# Mutating a minibinder against an archaeal PemK/MazF toxin

The binder covers a patch of strands, loops and the last helix of its target, an archaeal type II toxin of the PemK/MazF family. Much of this surface is hydrophobic, with a few polar side chains mixed in.

Target sequence: MKKGAVWIADLPEGQGHEQKGQRPVIVIGSANGLVVVVPLTSQTNKAIFPYTEIIEPTKENGLSTDSIALIFQIKSIDKKRLQRRIGDLTKEDMKTIDAQVADLLGLSH

Starting binder, 78 residues: SEEEEEKEELNAEILALVREAAKKMSKADAERLEIIYVLMVATYSIRQLREVIRRIKAGEARTLKEFRDLFAEVRDSN

Predicted complex (target, then binder):
Amino acid sequence: MKKGAVWIADLPEGQGHEQKGQRPVIVIGSANGLVVVVPLTSQTNKAIFPYTEIIEPTKENGLSTDSIALIFQIKSIDKKRLQRRIGDLTKEDMKTIDAQVADLLGLSH
Amino acid sequence: SEEEEEKEELNAEILALVREAAKKMSKADAERLEIIYVLMVATYSIRQLREVIRRIKAGEARTLKEFRDLFAEVRDSN
């Protein structure tokens, strides 16, 4: 799976504030049939949580409206849950998301 | 290739070790550990993958933080 690709994925049921069902996700990395994803939502009220980022539509990313990357809901899923590729993030957006993922996971100093 | 096949086998072993360790963690820590494995370790060289396996089997990590530190130390070693 290509890092920074945007897919429609079938997310499993989560707890509380987690996104579930078919929705766009950003691929962060993949290995051994697993893919790590960050969900996207058009619900702007979700931006009140830490580890969120606004992603504007571009020709390349396949999004039709301003979306919120829910980095705090990062998860590992079976790659078979990726249903349809719709685009790629810009280099700039991916860099911003990578920095927040690293901070969230305790990998940055 | 033979190198790709060896990397796949080593990665499968690490994932199994990671999942076994995760059984003794909180659900949140277990989920984080798998994410960190995918994002950090799965791309390591064959030498680095073997070193990760050796250190895990030697019992050098139990907690999420200790696994994260082990992975970073192997990444940064020359």
């Amino acid at each position: 799976m290509k890092k920074g690709a945007v897919w429609i994925a079938d997310l499993p049921e989560g707890q509380g504030h987690e996104q579930k069902g078919q929705r766009p996700v950003i691929v962060i990395g993949s290995a051994n049939g697993l893919v790590v994803v960050v969900p996207l939502t058009s619900q702007t009220n979700k931006a009140i949580f830490p580890y969120t980022e606004i992603i504007e539509p571009t020709k390349e990313n396949g999004l039709s409206t301003d979306s919120i990357a829910l980095i705090f809901q990062i998860k590992s899923i079976d790659k078979k849950r990726l249903q349809r590729r719709i685009g790629d993030l810009t280099k700039e957006d991916m860099k911003t998301i990578d920095a927040q993922v690293a901070d969230l996971l305790g990998l940055s100093h | 290739s033979e190198e790709e096949e060896e990397k796949e086998e080593l990665n499968a072993e690490i994932l199994a070790l990671v999942r076994e360790a995760a059984k003794k963690m909180s659900k949140a820590d277990a989920e984080r550990l798998e994410i960190i494995y995918v994002l950090m370790v799965a791309t390591y060289s064959i030498r680095q993958l073997r070193e990760v396996i050796r250190r895990i089997k030697a019992g050098e990590a139990r907690t999420l933080k200790e696994f994260r530190d082990l992975f970073a130390e192997v990444r940064d070693s020359n």

All structures and outcomes here are computed, not measured. Each trial mutates the incumbent, the best design so far, and is compared with it.

## K to L at position 7

Would the binder be predicted to bind better or worse after this mutation in helix 1? Neither, it should be similar. Neither lysine nor leucine makes lasting contact with the target. Binder I36 loses its contact with target L105, at no apparent cost.

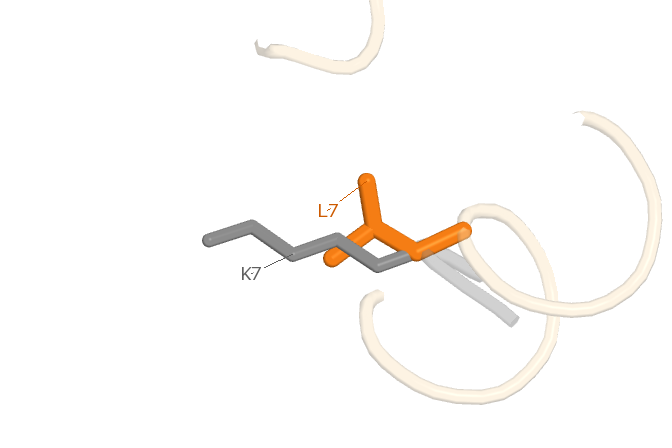
K to L at position 7, with the old side chain gray, the new one orange and no target residue close enough to appear in blue. Dashes in these pictures mark polar contacts in a single prediction; the description keeps to bonds found in a majority of the models.

## R to F at position 19

True or false: this helix 1 mutation would boost predicted affinity. False; it goes down. Arginine only grazes target L34, and phenylalanine finds no steady partner. Such a small change in contacts does not explain the drop.

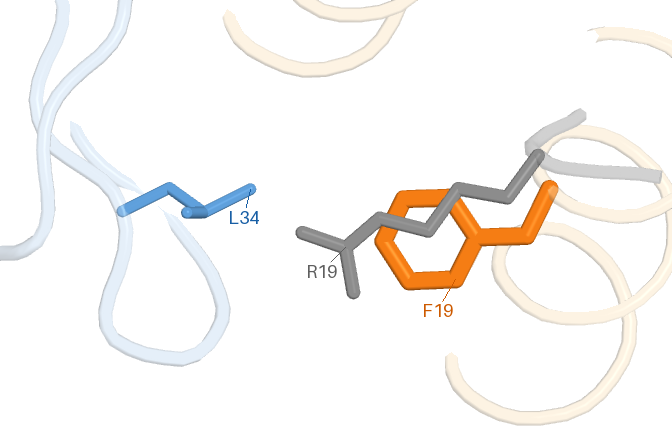
R to F at position 19, beside target L34.

## A to Y at position 12

Is this helix 1 variant predicted to bind less well than the incumbent? No, just as well. Both alanine and tyrosine merely brush target N32, so the large ring adds little to the interface.

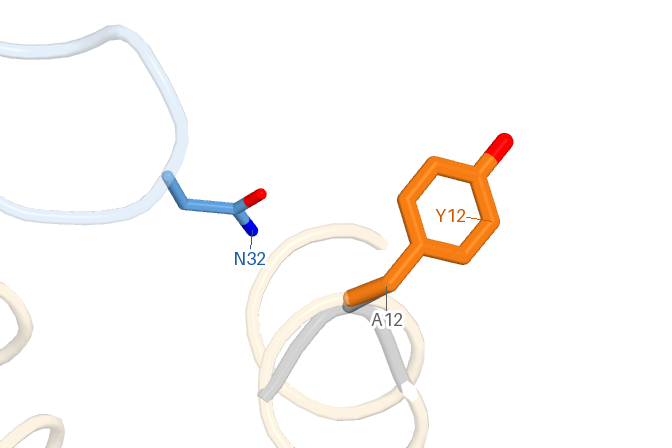
A to Y at position 12, beside target N32.

## R to L at position 32 and R to Y at position 68

Relative to the incumbent, would this pair be expected to raise or lower binding? Lower it sharply, most likely. In helix 2, binder R32 rests against target L105, which leucine hardly reaches. In helix 4, R68 hydrogen-bonds to the backbone of target L105 and lies against G106 and L107. Tyrosine bonds to the G106 backbone instead and still meets L107.

Binder L39 gains target L107, but binder I35 and I36 both lose L105. A looser hold on that leucine may be the cost, though neither mutation can be singled out.

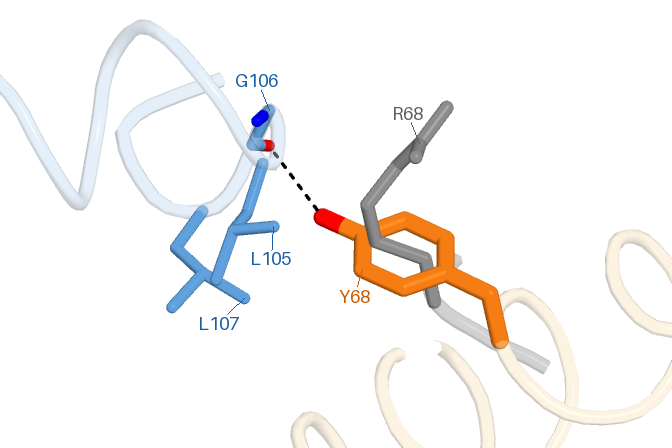
R to Y at position 68, with target L105, G106 and L107.

## E to M at position 8 and L to R at position 15

Would these helix 1 mutations make predicted binding better or worse? Worse, apparently. Position 8 has no steady contact either way, and arginine, like leucine, lies against target L34. A charged side chain may suit that greasy neighbour less well, but the pair leaves the cause open.

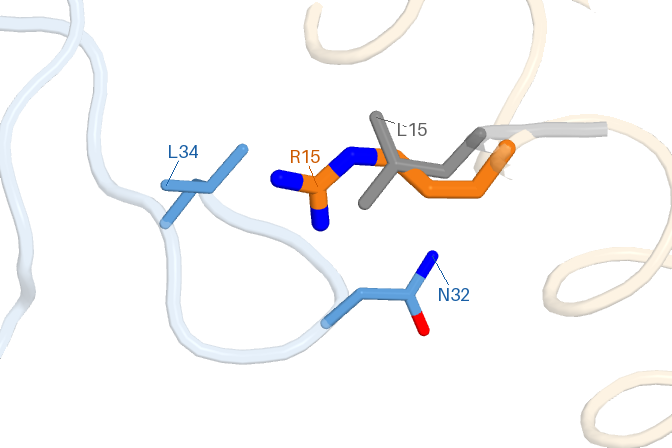
L to R at position 15, with target N32 and L34.

## K to L at position 27

True or false: this helix 2 mutation would strengthen modelled binding. False; it stays level. Lysine and leucine both just skim target Q15, so the charge seems to matter little here.

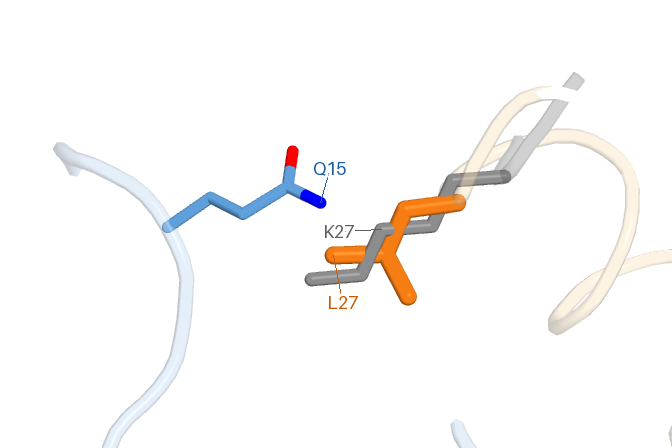
K to L at position 27, beside target Q15.

## R to M at position 19 and I to W at position 35

Is this variant predicted to bind less well than the incumbent? Yes, far less well. Binder R19, in helix 1, is peripheral, but I35, in helix 2, nestles among target V36, I74, K75, S76 and L105. The variant cannot be placed reliably on the target. Tryptophan may be too bulky for the pocket, though losing R19 could contribute.

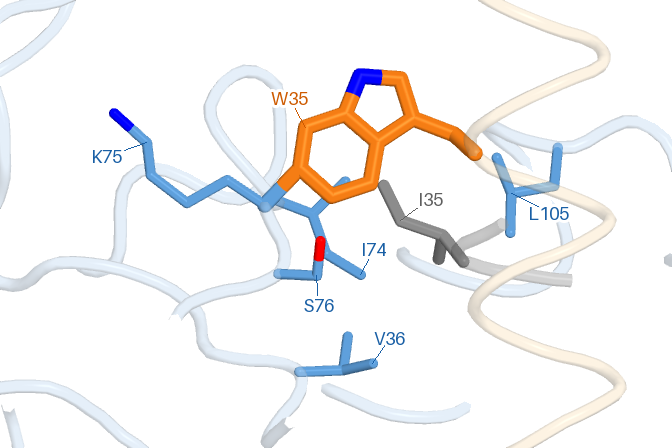
I to W at position 35, with target V36, I74, K75, S76 and L105.

## I to D at position 35

Would this mutation be expected to raise or lower binding? Lower it greatly, most likely, and again no trustworthy binding pose emerges. Aspartate puts a short, charged side chain where isoleucine meets target V36, I74 and L105. Burying that charge probably costs favorable contacts with water while giving up hydrophobic packing.

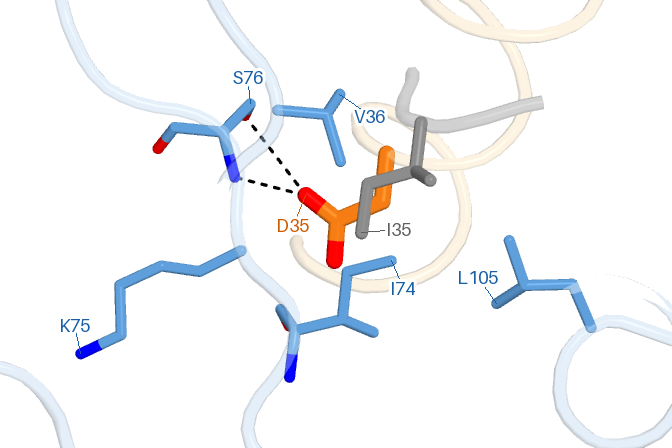
I to D at position 35, with target V36, I74, K75, S76 and L105.

## N to G at position 11

Would predicted binding be better or worse after this helix 1 mutation? Better. Binder N11 has a backbone hydrogen bond with target N32. Glycine only brushes that residue, and binder E8 picks up a backbone hydrogen bond with it instead. Removing the side chain may let N32 settle more comfortably against the helix. This variant becomes the incumbent.

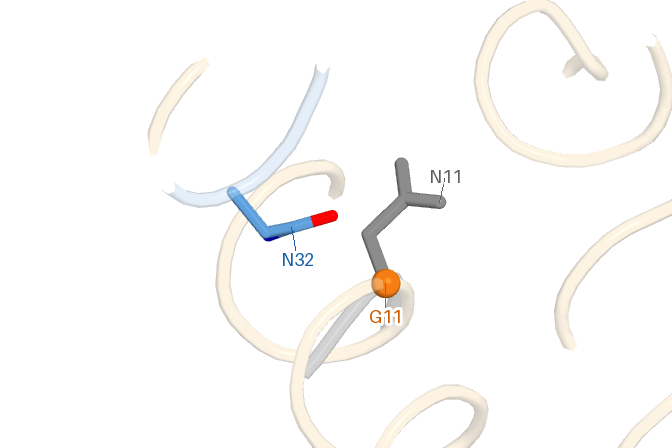
N to G at position 11, beside target N32.

## Y to F at position 37 and A to P at position 42

True or false: these helix 2 mutations would boost predicted affinity. True, it goes up. Binder Y37 hydrogen-bonds to target N32, while phenylalanine, lacking the hydroxyl, leans against it. Proline sits snugly against target A31, which alanine hardly touches.

Binder E8 adds a hydrogen bond and close packing with N32, although R68 loses its bond to the target L105 backbone. A closer fit around the A31 and N32 loop may explain the gain, but neither mutation earns sole credit. Both join G11 in the incumbent.

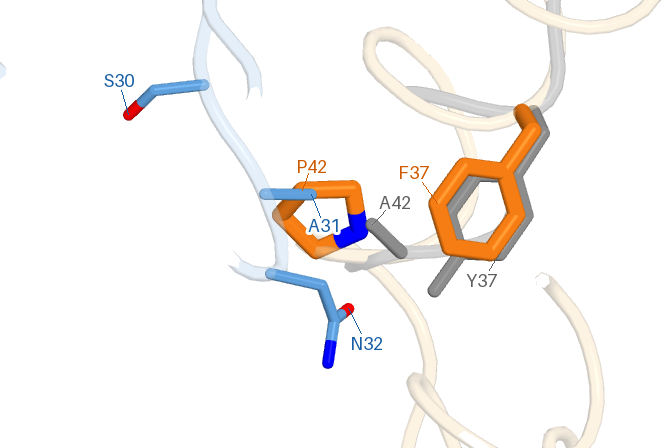
A to P at position 42 and Y to F at position 37, with target S30, A31 and N32.

## M to F at position 40

Is this helix 2 variant predicted to bind less well? No, just as well. Either hydrophobic side chain covers target L107. Binder R68 regains its bond to the target L105 backbone, while binder R32 loses one the incumbent makes to the L104 backbone.

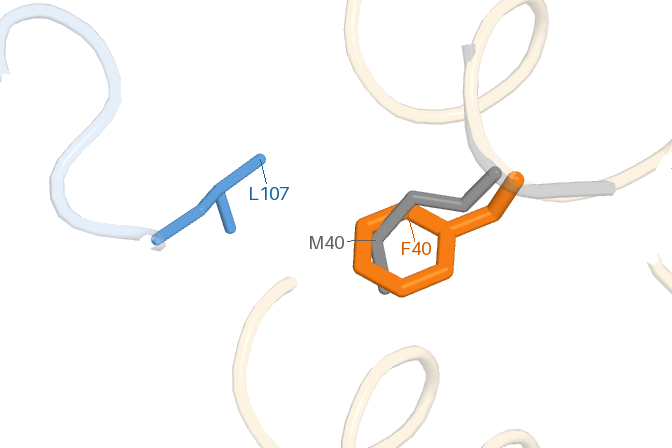
M to F at position 40, beside target L107.

## L to Y at position 15 and E to H at position 34

Relative to the incumbent, would this pair be expected to raise or lower binding? Lower it substantially, most likely. In helix 1, tyrosine keeps leucine's contact with target L34 and also reaches N32, while binder E8 loses its whole grip on N32. In helix 2, binder E34 lies against target L34 and S76 and hydrogen-bonds to the serine, but histidine only grazes L34. Either lost polar anchor could account for the drop.

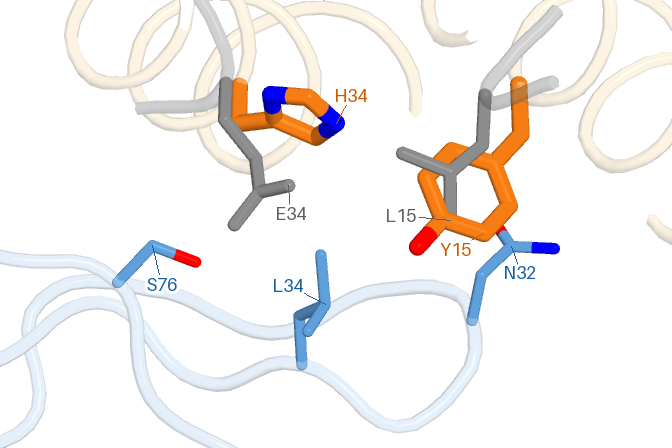
L to Y at position 15 and E to H at position 34, with target N32, L34 and S76.

## L to G at position 39 and M to L at position 40

Would these helix 2 mutations make predicted binding better or worse? Much worse, apparently. Binder L39 covers target I28, G29 and V36, and glycine keeps none of those contacts. Leucine at 40 still meets target L107, while binder R32 loses its L104 bond. Glycine is the likelier cause, since it leaves a hydrophobic gap and can destabilize a helix.

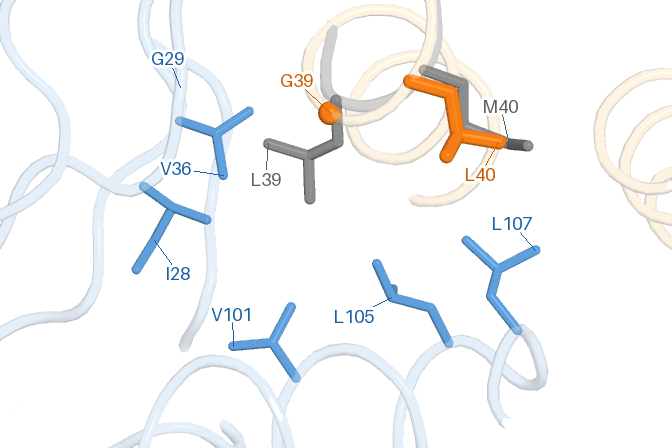
L to G at position 39 and M to L at position 40, with target I28, G29, V36, V101, L105 and L107.

## L to V at position 39

True or false: this mutation would raise predicted affinity. False; it stays level. The shorter valine keeps target V36 but gives up I28 and G29, and binder R32 loses its L104 bond. New contacts may compensate: binder I36, F37 and V38 meet target L105, A31 and V35, respectively.

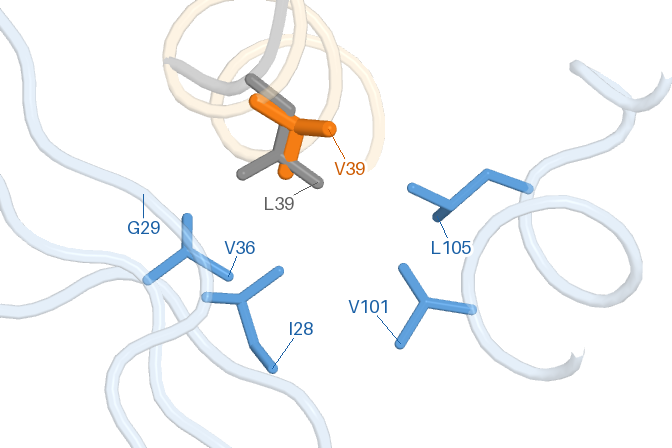
L to V at position 39, with target I28, G29, V36, V101 and L105.

## A to P at position 12

Is this variant predicted to bind less well than the incumbent? Yes, less well. Proline presses closer to target N32 than alanine does, and binder I36 regains target L105, but binder E8 loses all contact with N32. Since tyrosine is tolerated here in the starting design, the trouble is probably proline's distortion of helix 1.

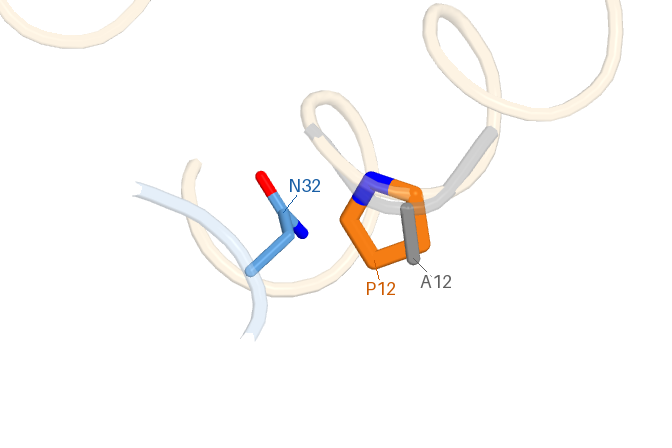
A to P at position 12, beside target N32.

## L to P at position 39

Would this mutation be expected to raise or lower binding? Lower it steeply, most likely. Leucine lies across target I28, G29 and V36, whereas the proline variant has no dependable pose. Valine shows that a smaller side chain can serve, so proline probably disrupts helix 2, having no backbone NH to hydrogen-bond with.

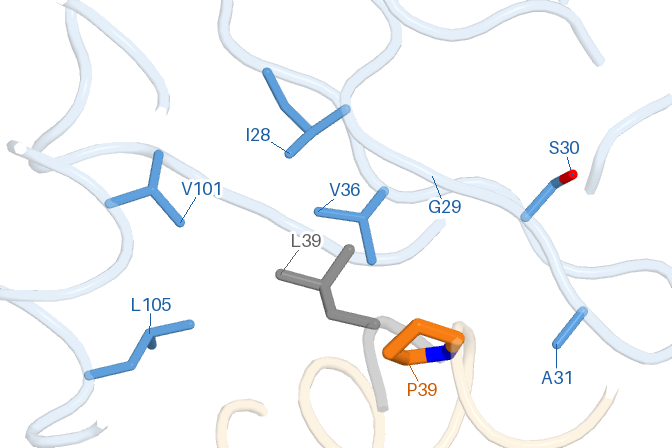
L to P at position 39, laid onto the earlier design's pose, with target I28, G29, S30, A31, V36, V101 and L105.

## R to I at position 32 and I to E at position 35

Would predicted binding be better or worse after this pair? Far worse, apparently. Binder R32 bonds to the target L104 backbone and touches L105, while I35 fills its pocket. Neither replacement holds any steady contact, and binder R68 loses target L107. The result echoes aspartate at 35, though the change at 32 may share the blame.

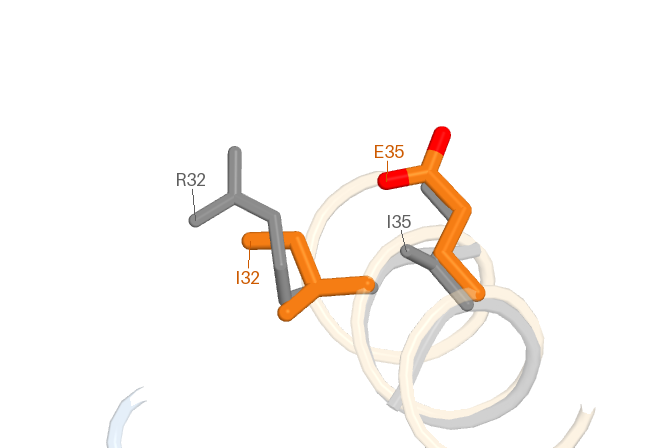
I to E at position 35 and R to I at position 32, with the old binder laid onto the new pose and no target residue close enough to draw.

## F to M at position 37

True or false: this mutation would boost predicted affinity. False; it stays level. Methionine gives up phenylalanine's contact with target N32, binder E8 fits less closely against N32, and binder R32 loses its L104 bond. Binder I36 and V38 gain target L105 and A31, respectively, perhaps offsetting those losses.

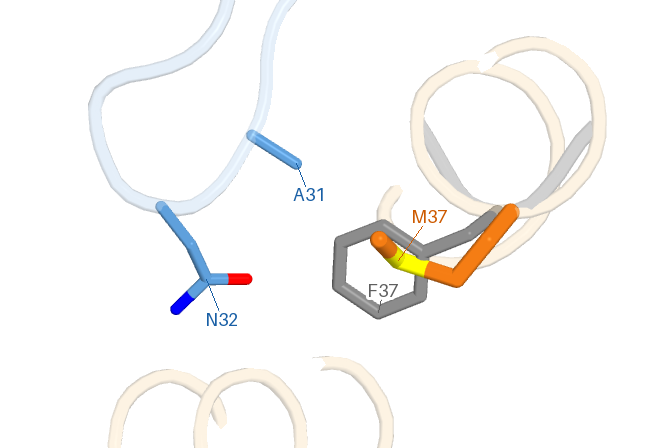
F to M at position 37, with target A31 and N32.

## The final design and what the target wants

The best design carries N to G at position 11, Y to F at position 37 and A to P at position 42. It has a confidently modelled interface and is predicted to bind far better than the start.

Final sequence: SEEEEEKEELGAEILALVREAAKKMSKADAERLEIIFVLMVPTYSIRQLREVIRRIKAGEARTLKEFRDLFAEVRDSN

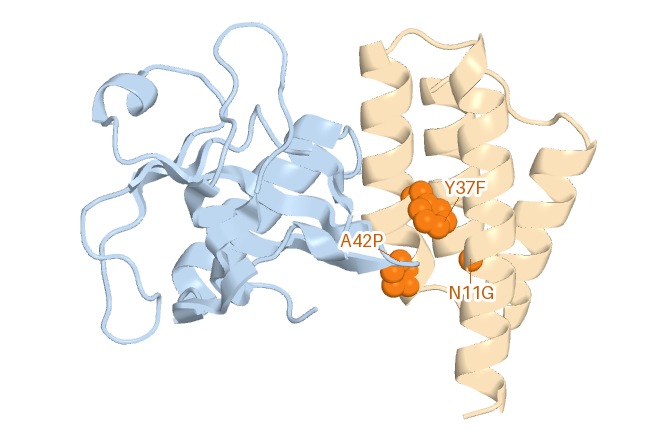
The final complex, with the target pale blue, the binder pale orange and side chains that differ from the start as orange spheres.

The predictions favor a hydrophobic face on helix 2. Binder I35 fits among target V36, I74, K75 and L105, and V38 covers S30, L34 and V36. Position 39 takes leucine or valine, and position 40 methionine or phenylalanine.

Around the target's A31 and N32 loop, they favor glycine at binder position 11, E8 hydrogen-bonding to N32, and F37 paired with P42, although methionine also serves at 37. Binder L15, E34, R32 and R68 look worth keeping for their contacts with target L34, S76 and the stretch from L104 to L107, though each is mutated only as part of a pair.

The predictions argue against acidic residues at 35, proline at 12 or 39, and phenylalanine at 19. Tryptophan at 35 and glycine at 39 are probably best avoided too.